# A minibinder against a bacterial methyltransferase domain

Our target is a methyltransferase domain-containing protein from Pseudomonadota.

Target sequence: MTLIHPPLAAPSTWITRWAHLIRPGGRVLDLACGSGRHAVWLAGQGFQVLAVDRDAEAVRGLPAGVEGRVEDLEQGAWPLAGVGRFDAIVVTNYLHRPLWPHLLEALAPGGVLLYETFSFGNETVGKPSRPDFLLRPGELLDVAHGALRVVGYEDGTLEVPKTAFVQRMCAVREETGPAGETAPPRYRLPGLG

Starting binder sequence: DEFEKDLEKFKEELNDSFSRGVKSQELKEIIEDFLEKQGIDKSKYDIDSRGAAKELVKELEEQ

In silico complex, binder last:
């Protein structure tokens, strides 16, 4: 058979479900963006997207509305230390645990972390199957504890597009400010979705 | 033969991943498992991108 060159995949419904929490027109990092399915969708929603991947061909393929950078996230120092903070960070189908403190520091006050990747159990149904690429039960909750407010969390299986074990989280770096002078934040839940 | 069967299965696995917008970690695992099964030295290949996978398949089909 011949290798395919499919059109850009649709964004994950986890990203589209929670994007309304991101500051309108805000600055969004798509970390390990691949072909850019989230970066492109987010740019179409009016966000200012920085998309980062080590795959130079994938980054070159990003449309003009997305700022692309080729970076190796697994070698050397955090490559984004000088670029400021983000109103959201999106990470899908990627796990490199040394990045956790950098991702937390890179969130602006009010910033939203949207993380979705494979978890333990996925080795029984396909790839990725290596422990280094699989979240442990509750691991995203452990990362958020003491740092982010968890607004949405799921740990289970998806059947579409393919059977997969996944863990996914929507968490917010809450702003610190005078409690008596502002209404409590309203993190609108996506009712049906 | 076994190599040709394995190559076709490898291409099928790559295409399944491509259709889902797969990222470097799944591709790395797919490519490394294939190279290991064939006894091919993986240090000769960039093994974690769609472009690297396509180049590898092209080279293997030209042998």
């Amino acid at each position: 058979m011949t290798l395919i060159h499919p059109p850009l995949a649709a964004p994950s419904t986890w990203i589209t479900r929670w994007a309304h929490l991101i500051r309108p027109g805000g600055r969004v990092l798509d970390l390990a963006c691949g072909s850019g399915r989230h970066a492109v969708w987010l740019a179409g929603q009016g966000f200012q997207v920085l998309a980062v991947d080590r795959d130079a061909e994938a980054v070159r393929g990003l449309p003009a509305g997305v700022e692309g950078r080729v970076e190796d996230l697994e070698q050397g120092a955090w490559p984004l230390a000088g670029v400021g903070r983000f109103d959201a960070i999106v990470v899908t189908n990627y796990l490199h645990r040394p990045l956790w403190p950098h991702l937390l520091e890179a969130l602006a006050p009010g910033g939203v972390l949207l993380y979705e990747t494979f978890s333990f159990g996925n080795e029984t149904v396909g790839k990725p199957s290596r422990p280094d690429f699989l979240l442990r039960p509750g691991e995203l909750l452990d990362v958020a504890h003491g740092a982010l407010r968890v607004v949405g969390y799921e740990d289970g299986t998806l059947e579409v597009p393919k059977t997969a074990f996944v863990q996914r989280m929507c968490a917010v770096r809450e702003e610190t400010g005078p409690a008596g002078e502002t209404a409590p934040p309203r993190y609108r839940l996506p009712g049906l979705g | 033969d076994e190599f040709e069967k394995d190559l076709e299965k490898f291409k099928e696995e790559l295409n399944d991943s491509f259709s889902r917008g797969v990222k470097s970690q799944e591709l790395k695992e797919i490519i490394e498992d294939f190279l290991e099964k064939q006894g091919i030295d993986k240090s000769k290949y960039d093994i974690d991108s769609r472009g690297a996978a396509k180049e590898l398949v092209k080279e293997l089909e030209e042998q």

Every structure and binding outcome we discuss is a computed prediction, with no experiment behind it.

## Around target Tyr94 and the N-terminus

We begin with p.Lys23Ala/p.Glu26Met, which is predicted to strengthen binding. Binder Lys23 hydrogen-bonds to the backbone of target Ala32 and Thr92; alanine instead makes a backbone bond with Asn93 and touches Tyr94. Binder Glu26 rests against target Lys127, whereas methionine reaches Asn93, Tyr94, Phe118, Pro128 and Phe133. A flexible, nonpolar chain plausibly suits these rings, though we cannot credit either edit alone. This design becomes the template, our running best, on which we build.

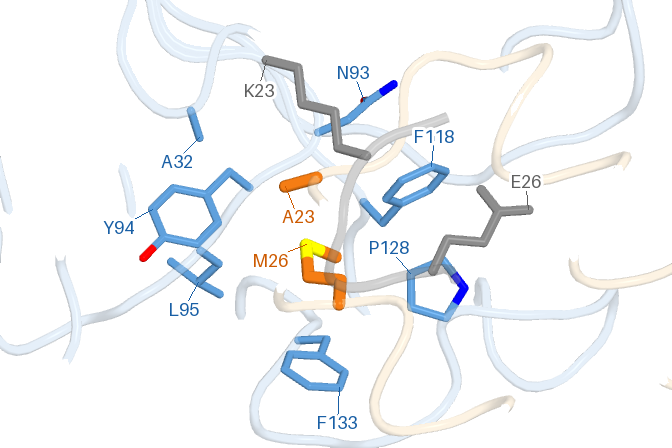
Here is p.Lys23Ala/p.Glu26Met near target Asn93, Tyr94 and Phe118, with old side chains gray, new ones orange and target residues blue. Each close-up shows one of several predicted models, with close polar atoms joined by dashes; some don't hold up in repeat predictions, and the text doesn't count them.

Next, p.Asn15Val/p.Met26Ile is predicted to weaken binding greatly. Valine lacks the amide with which binder Asn15 can bond to the backbone of target Thr2 and Ile4, and isoleucine is shorter than methionine. No reliable pose emerges, so either explanation is conjecture.

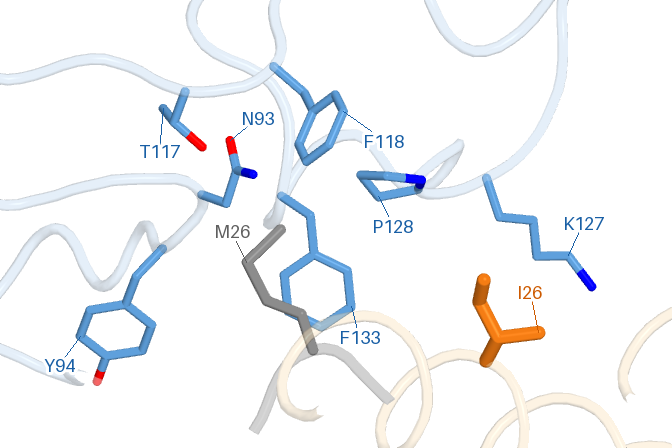
The p.Met26Ile edit is overlaid on the earlier pose, near target Tyr94 and Pro128.

With p.Gln25Asn/p.Asp48Gly, the prediction is stronger binding. Binder residue 25 leaves target Arg54, stays against Glu74 and Tyr94, and gains a hydrogen bond to Glu74. Binder residue 48 exchanges its salt bridge with target Arg54 for a backbone hydrogen bond. The shorter amide or the more flexible loop could be responsible, and both edits enter the template.

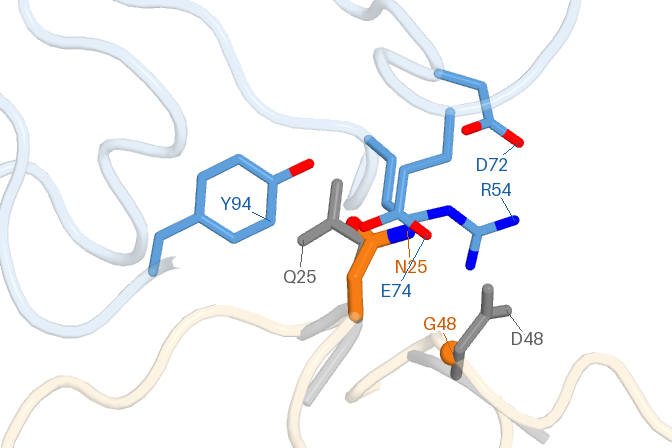
We see p.Gln25Asn/p.Asp48Gly with target Arg54, Glu74 and Tyr94.

The edit p.Asn15Arg is predicted to weaken binding. Asn15, on the binder's first helix, lies against target Leu3 and Ile4 and bonds to the neighboring backbone. Arginine only grazes Leu3, suggesting that this site needs a compact hydrogen-bonding group.

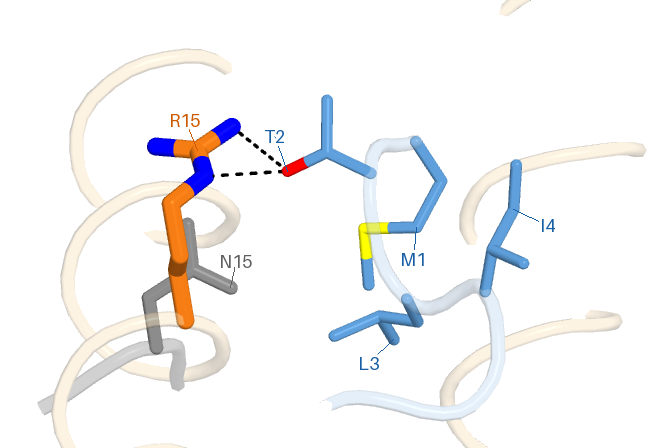
The p.Asn15Arg edit appears beside target Met1 through Ile4.

## Around target Phe118 and Lys162

For p.Arg20Phe/p.Arg50Glu, predicted binding is about unchanged. Binder residue 20 loses a hydrogen bond to the backbone of target Lys127, keeps Asn93 and Phe118, and adds contact with Pro161, Lys162 and Ala164. Binder residue 50, previously hardly engaged, bonds through its backbone to target Asp55. Gains and losses may cancel, and the template stands.

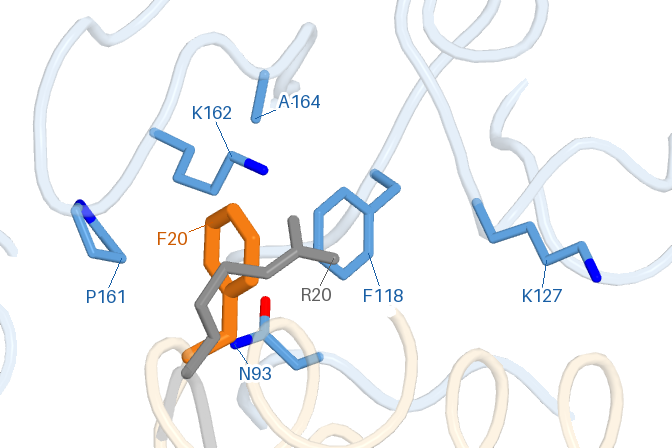
This is p.Arg20Phe among target Phe118, Pro161 and Lys162.

On its own, p.Met26Ile is predicted to weaken binding. The template's methionine touches target Asn93, Tyr94, Pro128 and Phe133, while isoleucine meets Phe118, Lys127 and Pro128. Both are hydrophobic, so reach and shape probably matter.

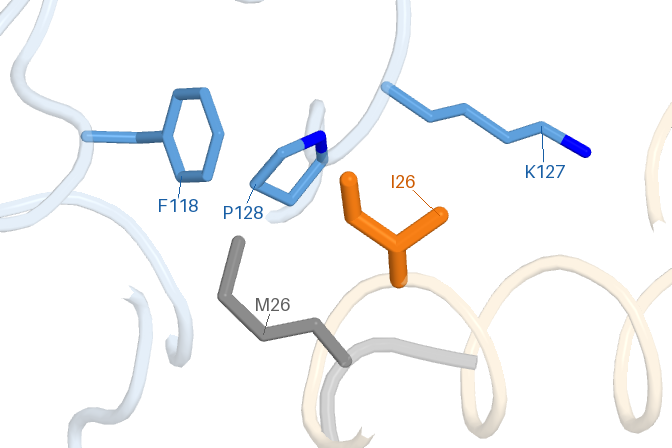
For p.Met26Ile, the old binder is overlaid on the new pose by target Phe118, Lys127 and Pro128.

Now take p.Asp16Pro, which is predicted to weaken binding sharply. Binder Asp16 forms a salt bridge with target Lys162; proline touches Pro6 instead. The pose shifts, and hydrogen bonds to target Met1 disappear. Proline lacks a backbone amide hydrogen and may distort the first helix.

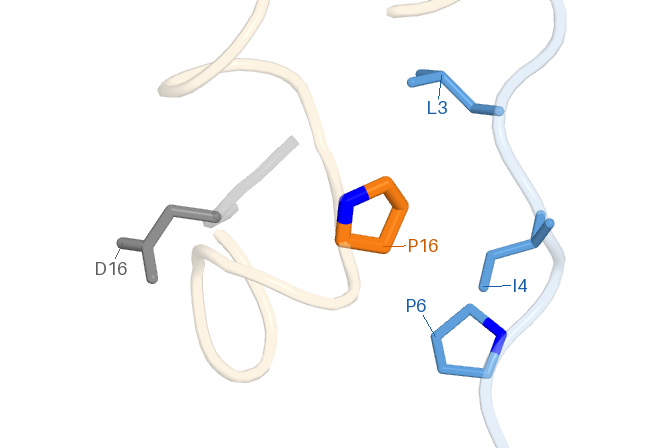
For p.Asp16Pro, the old binder is overlaid on the new pose by target Leu3, Ile4 and Pro6.

The pair p.Ser19Ile/p.Arg20Phe leaves predicted binding much the same. Binder Ile19 settles against target Ile4 and Pro161, where serine makes little contact, and binder Phe20 again spreads from target Phe118 to Ala164. Extra nonpolar contact here seems to offer little, and neither edit is kept.

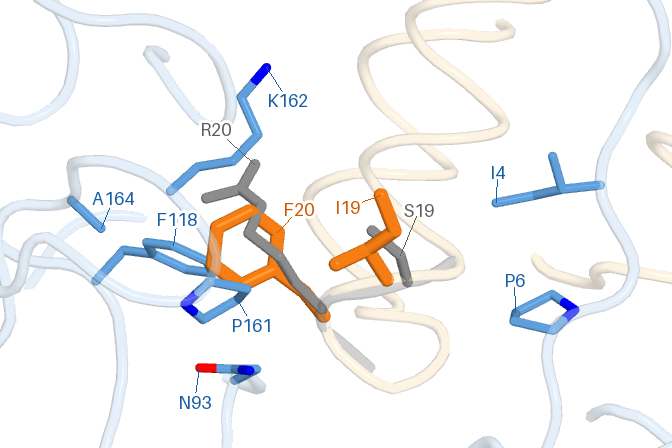
We see p.Ser19Ile/p.Arg20Phe with target Ile4, Phe118 and Pro161.

## The target loop from Lys127 to Arg130

Combining p.Asn15Tyr/p.Met26Tyr is predicted to weaken binding greatly. Binder Tyr15 touches target Pro6 but forfeits asparagine's hydrogen bonds. Binder Tyr26 bonds to the backbone of target Lys127 while losing Asn93, Tyr94 and Phe133. Either ring may be too bulky for its site.

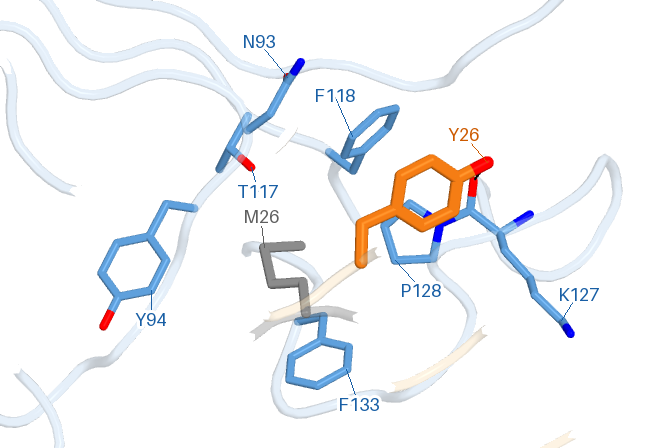
The p.Met26Tyr edit is drawn with target Tyr94, Lys127 and Pro128.

With p.Glu29Trp, we get much weaker predicted binding. Glu29, on the binder's second helix, hydrogen-bonds to target Ser129 and the backbone of Ser129 and Arg130. Tryptophan cannot accept hydrogen bonds as a carboxylate does. That is a likely cause, although the variant cannot be placed with confidence.

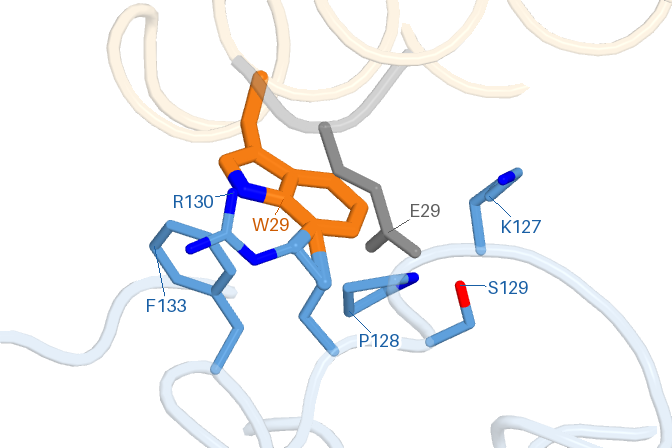
Here is p.Glu29Trp beside target Ser129, Arg130 and Phe133.

The trial p.Phe18Ile/p.Met26Leu is predicted to weaken binding severely. Binder residue 18 keeps target Pro6 but loses Leu3 and Ile4. Binder Leu26 meets target Lys127 and Pro128, missing methionine's aromatic partners, and the salt bridge to target Lys162 also goes. We cannot divide the blame between the edits.

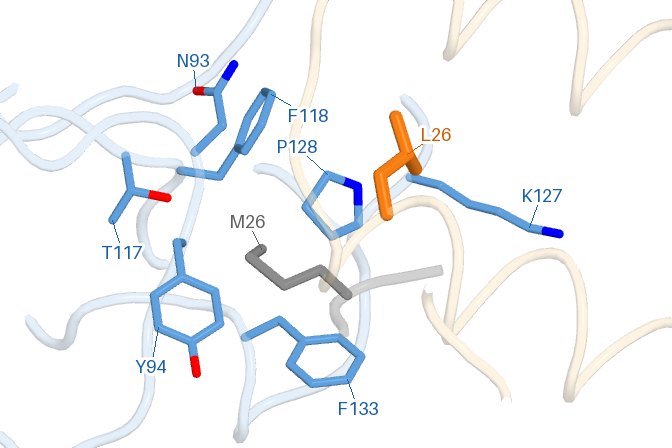
This view shows p.Met26Leu with target Tyr94, Pro128 and Phe133.

## From target Asp55 to Lys127 and Ile4

Turning to the third helix, p.Arg50Ala is predicted to strengthen binding. Binder Arg50 only brushes target Ser35 and Asp55, while alanine bonds to Asp55 through its backbone. Binder Ser24 also gains contact with target Tyr94. Removing a long side chain may let the helix settle. The earlier Glu50 variant makes the same backbone bond without a net gain, so that bond may not be the whole explanation. Ala50 joins the template.

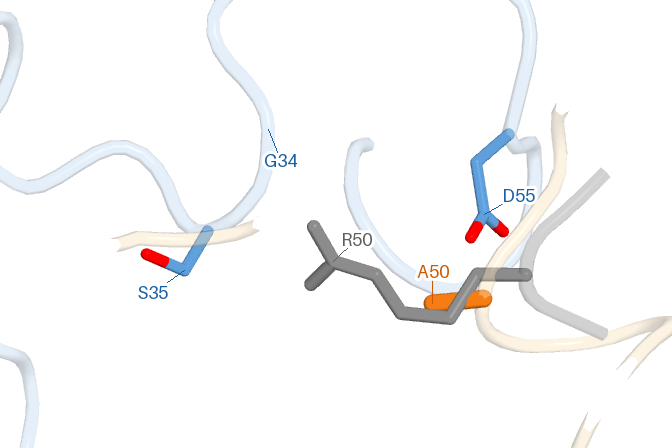
The p.Arg50Ala edit sits beside target Gly34, Ser35 and Asp55.

For p.Glu12Ser/p.Met26Glu, binding is predicted to weaken. Binder residue 12 touches target Met1 either way. In this template, binder Met26 rests on target Lys127 and Pro128, and glutamate keeps only Lys127. The backbone bond between binder Ser24 and target Asn93 also disappears.

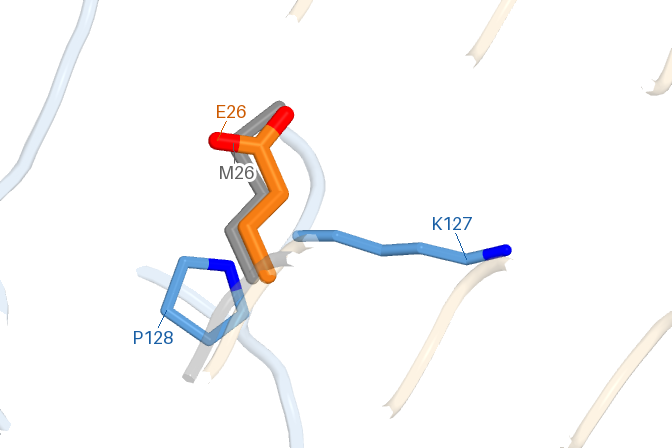
We see p.Met26Glu against target Lys127 and Pro128.

The edit p.Ser19Glu is predicted to weaken binding. Binder Ser19 scarcely reaches target Ile4 and Ala9; glutamate leans on Ile4, and binder Ser24 loses its bond to target Asn93. Placing a charge against a nonpolar side chain may be costly.

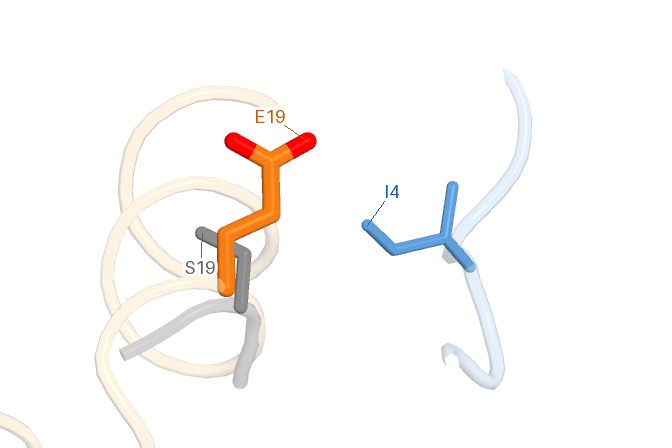
Here p.Ser19Glu appears with target Ile4.

## Target Asn93 and the surrounding loops

Next comes p.Asp16Leu/p.Ser24Gln, predicted to weaken binding drastically. Leucine cannot maintain the salt bridge to target Lys162, and glutamine might crowd serine's place beside target Asn93 and Tyr94. Without a trustworthy pose, these remain guesses.

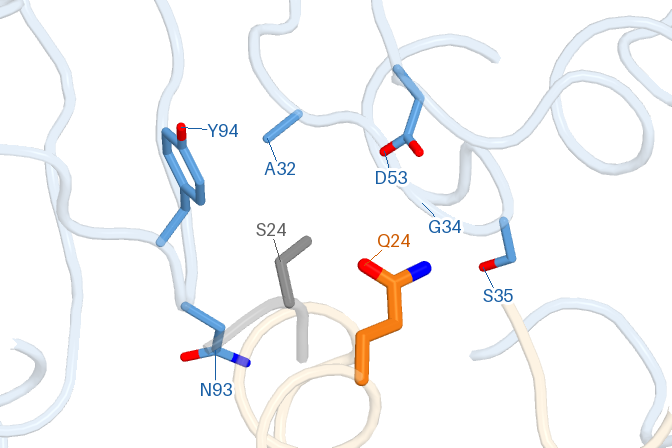
The p.Ser24Gln edit is overlaid on the earlier pose, near target Asn93 and Tyr94.

With p.Glu13Asn/p.Arg20Glu, predicted binding weakens greatly. Binder residue 13 gives up its salt bridge to target Lys127. Binder Glu20, replacing a now loosely engaged arginine, gains a salt bridge to target Lys162 and a backbone bond to Asn93. Binder Glu29 even picks up target Lys127, so the contacts do not readily explain so large a loss.

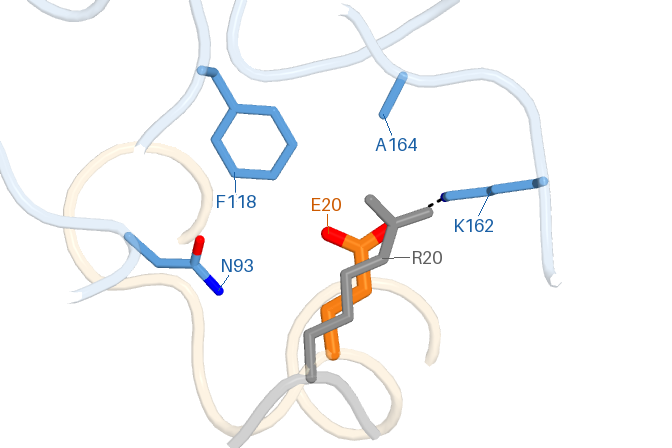
This is p.Arg20Glu near target Asn93 and Lys162.

The pair p.Asn15Arg/p.Val22Tyr is predicted to weaken binding. Binder Tyr22 lies against target Gly34, Ser35 and Ala58, where valine makes only glancing contact. But binder Arg15 again lacks asparagine's hydrogen bonds, and bonds to target Met1 vanish too. Any benefit from tyrosine could be masked.

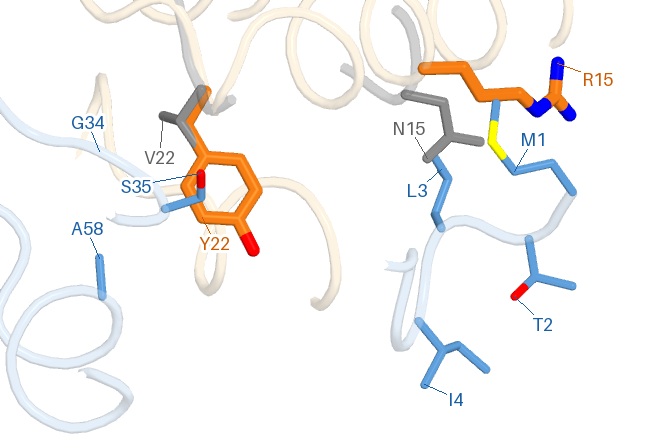
We see p.Asn15Arg/p.Val22Tyr with target Thr2, Ile4, Gly34 and Ser35.

Taken alone, p.Met26Glu is predicted to weaken binding. Binder residue 26 again loses target Pro128, and binder Ser24 its bond to target Asn93. The penalty therefore needs no edit at position 12, and suggests that nonpolar contact matters more here than a charge opposite to target Lys127.

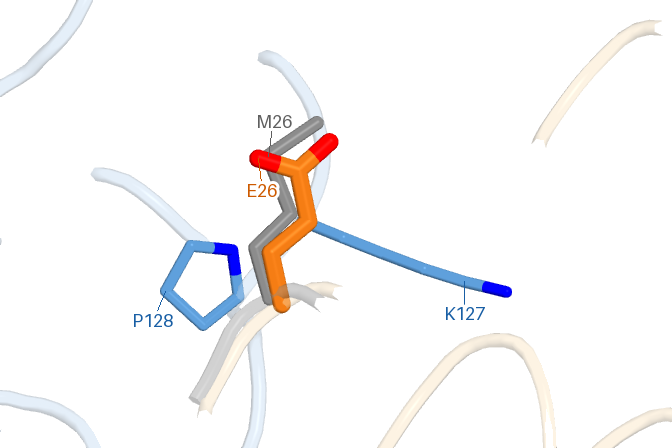
The p.Met26Glu edit is drawn beside target Lys127 and Pro128.

## The whole interface

Our best design carries p.Lys23Ala/p.Gln25Asn/p.Glu26Met/p.Asp48Gly/p.Arg50Ala. It has a confidently modelled interface and is predicted to bind far more strongly than the starting binder.

Final sequence: DEFEKDLEKFKEELNDSFSRGVASNMLKEIIEDFLEKQGIDKSKYDIGSAGAAKELVKELEEQ

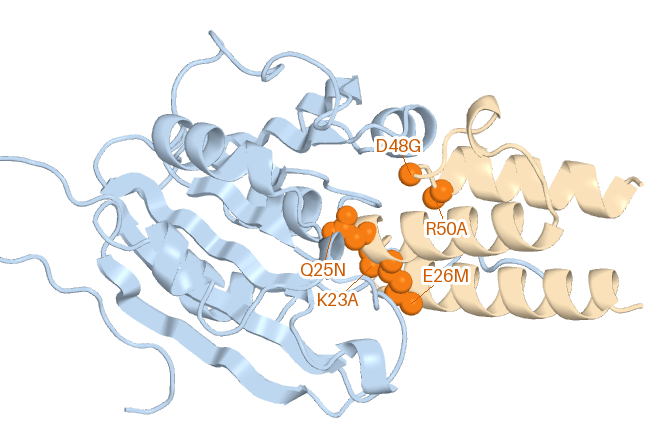
The final complex shows the target in pale blue, the binder in pale orange and the changed side chains as orange spheres.

So what does this target want? On the binder's first helix, the predictions favor keeping Asn15's compact amide against the target's N-terminal backbone, with nonpolar Leu14 against target Leu3. They also favor retaining Phe18, and the acids at 13 and 16 facing target Lys127 and Lys162, though that evidence comes from paired edits or proline.

On the second helix, they favor flexible, unbranched methionine at 26 near target Pro128, and glutamate at 29 for the target's Ser129 and Arg130. Small residues at binder positions 23, 48 and 50 and a short amide at 25 also fare well, with only Ala50 tested alone.

The predictions argue against proline in the first helix, glutamate at 19 or 26, and bulky replacements at 15 or 29, and they give no clear reward for extra hydrophobic surface at 19 and 20.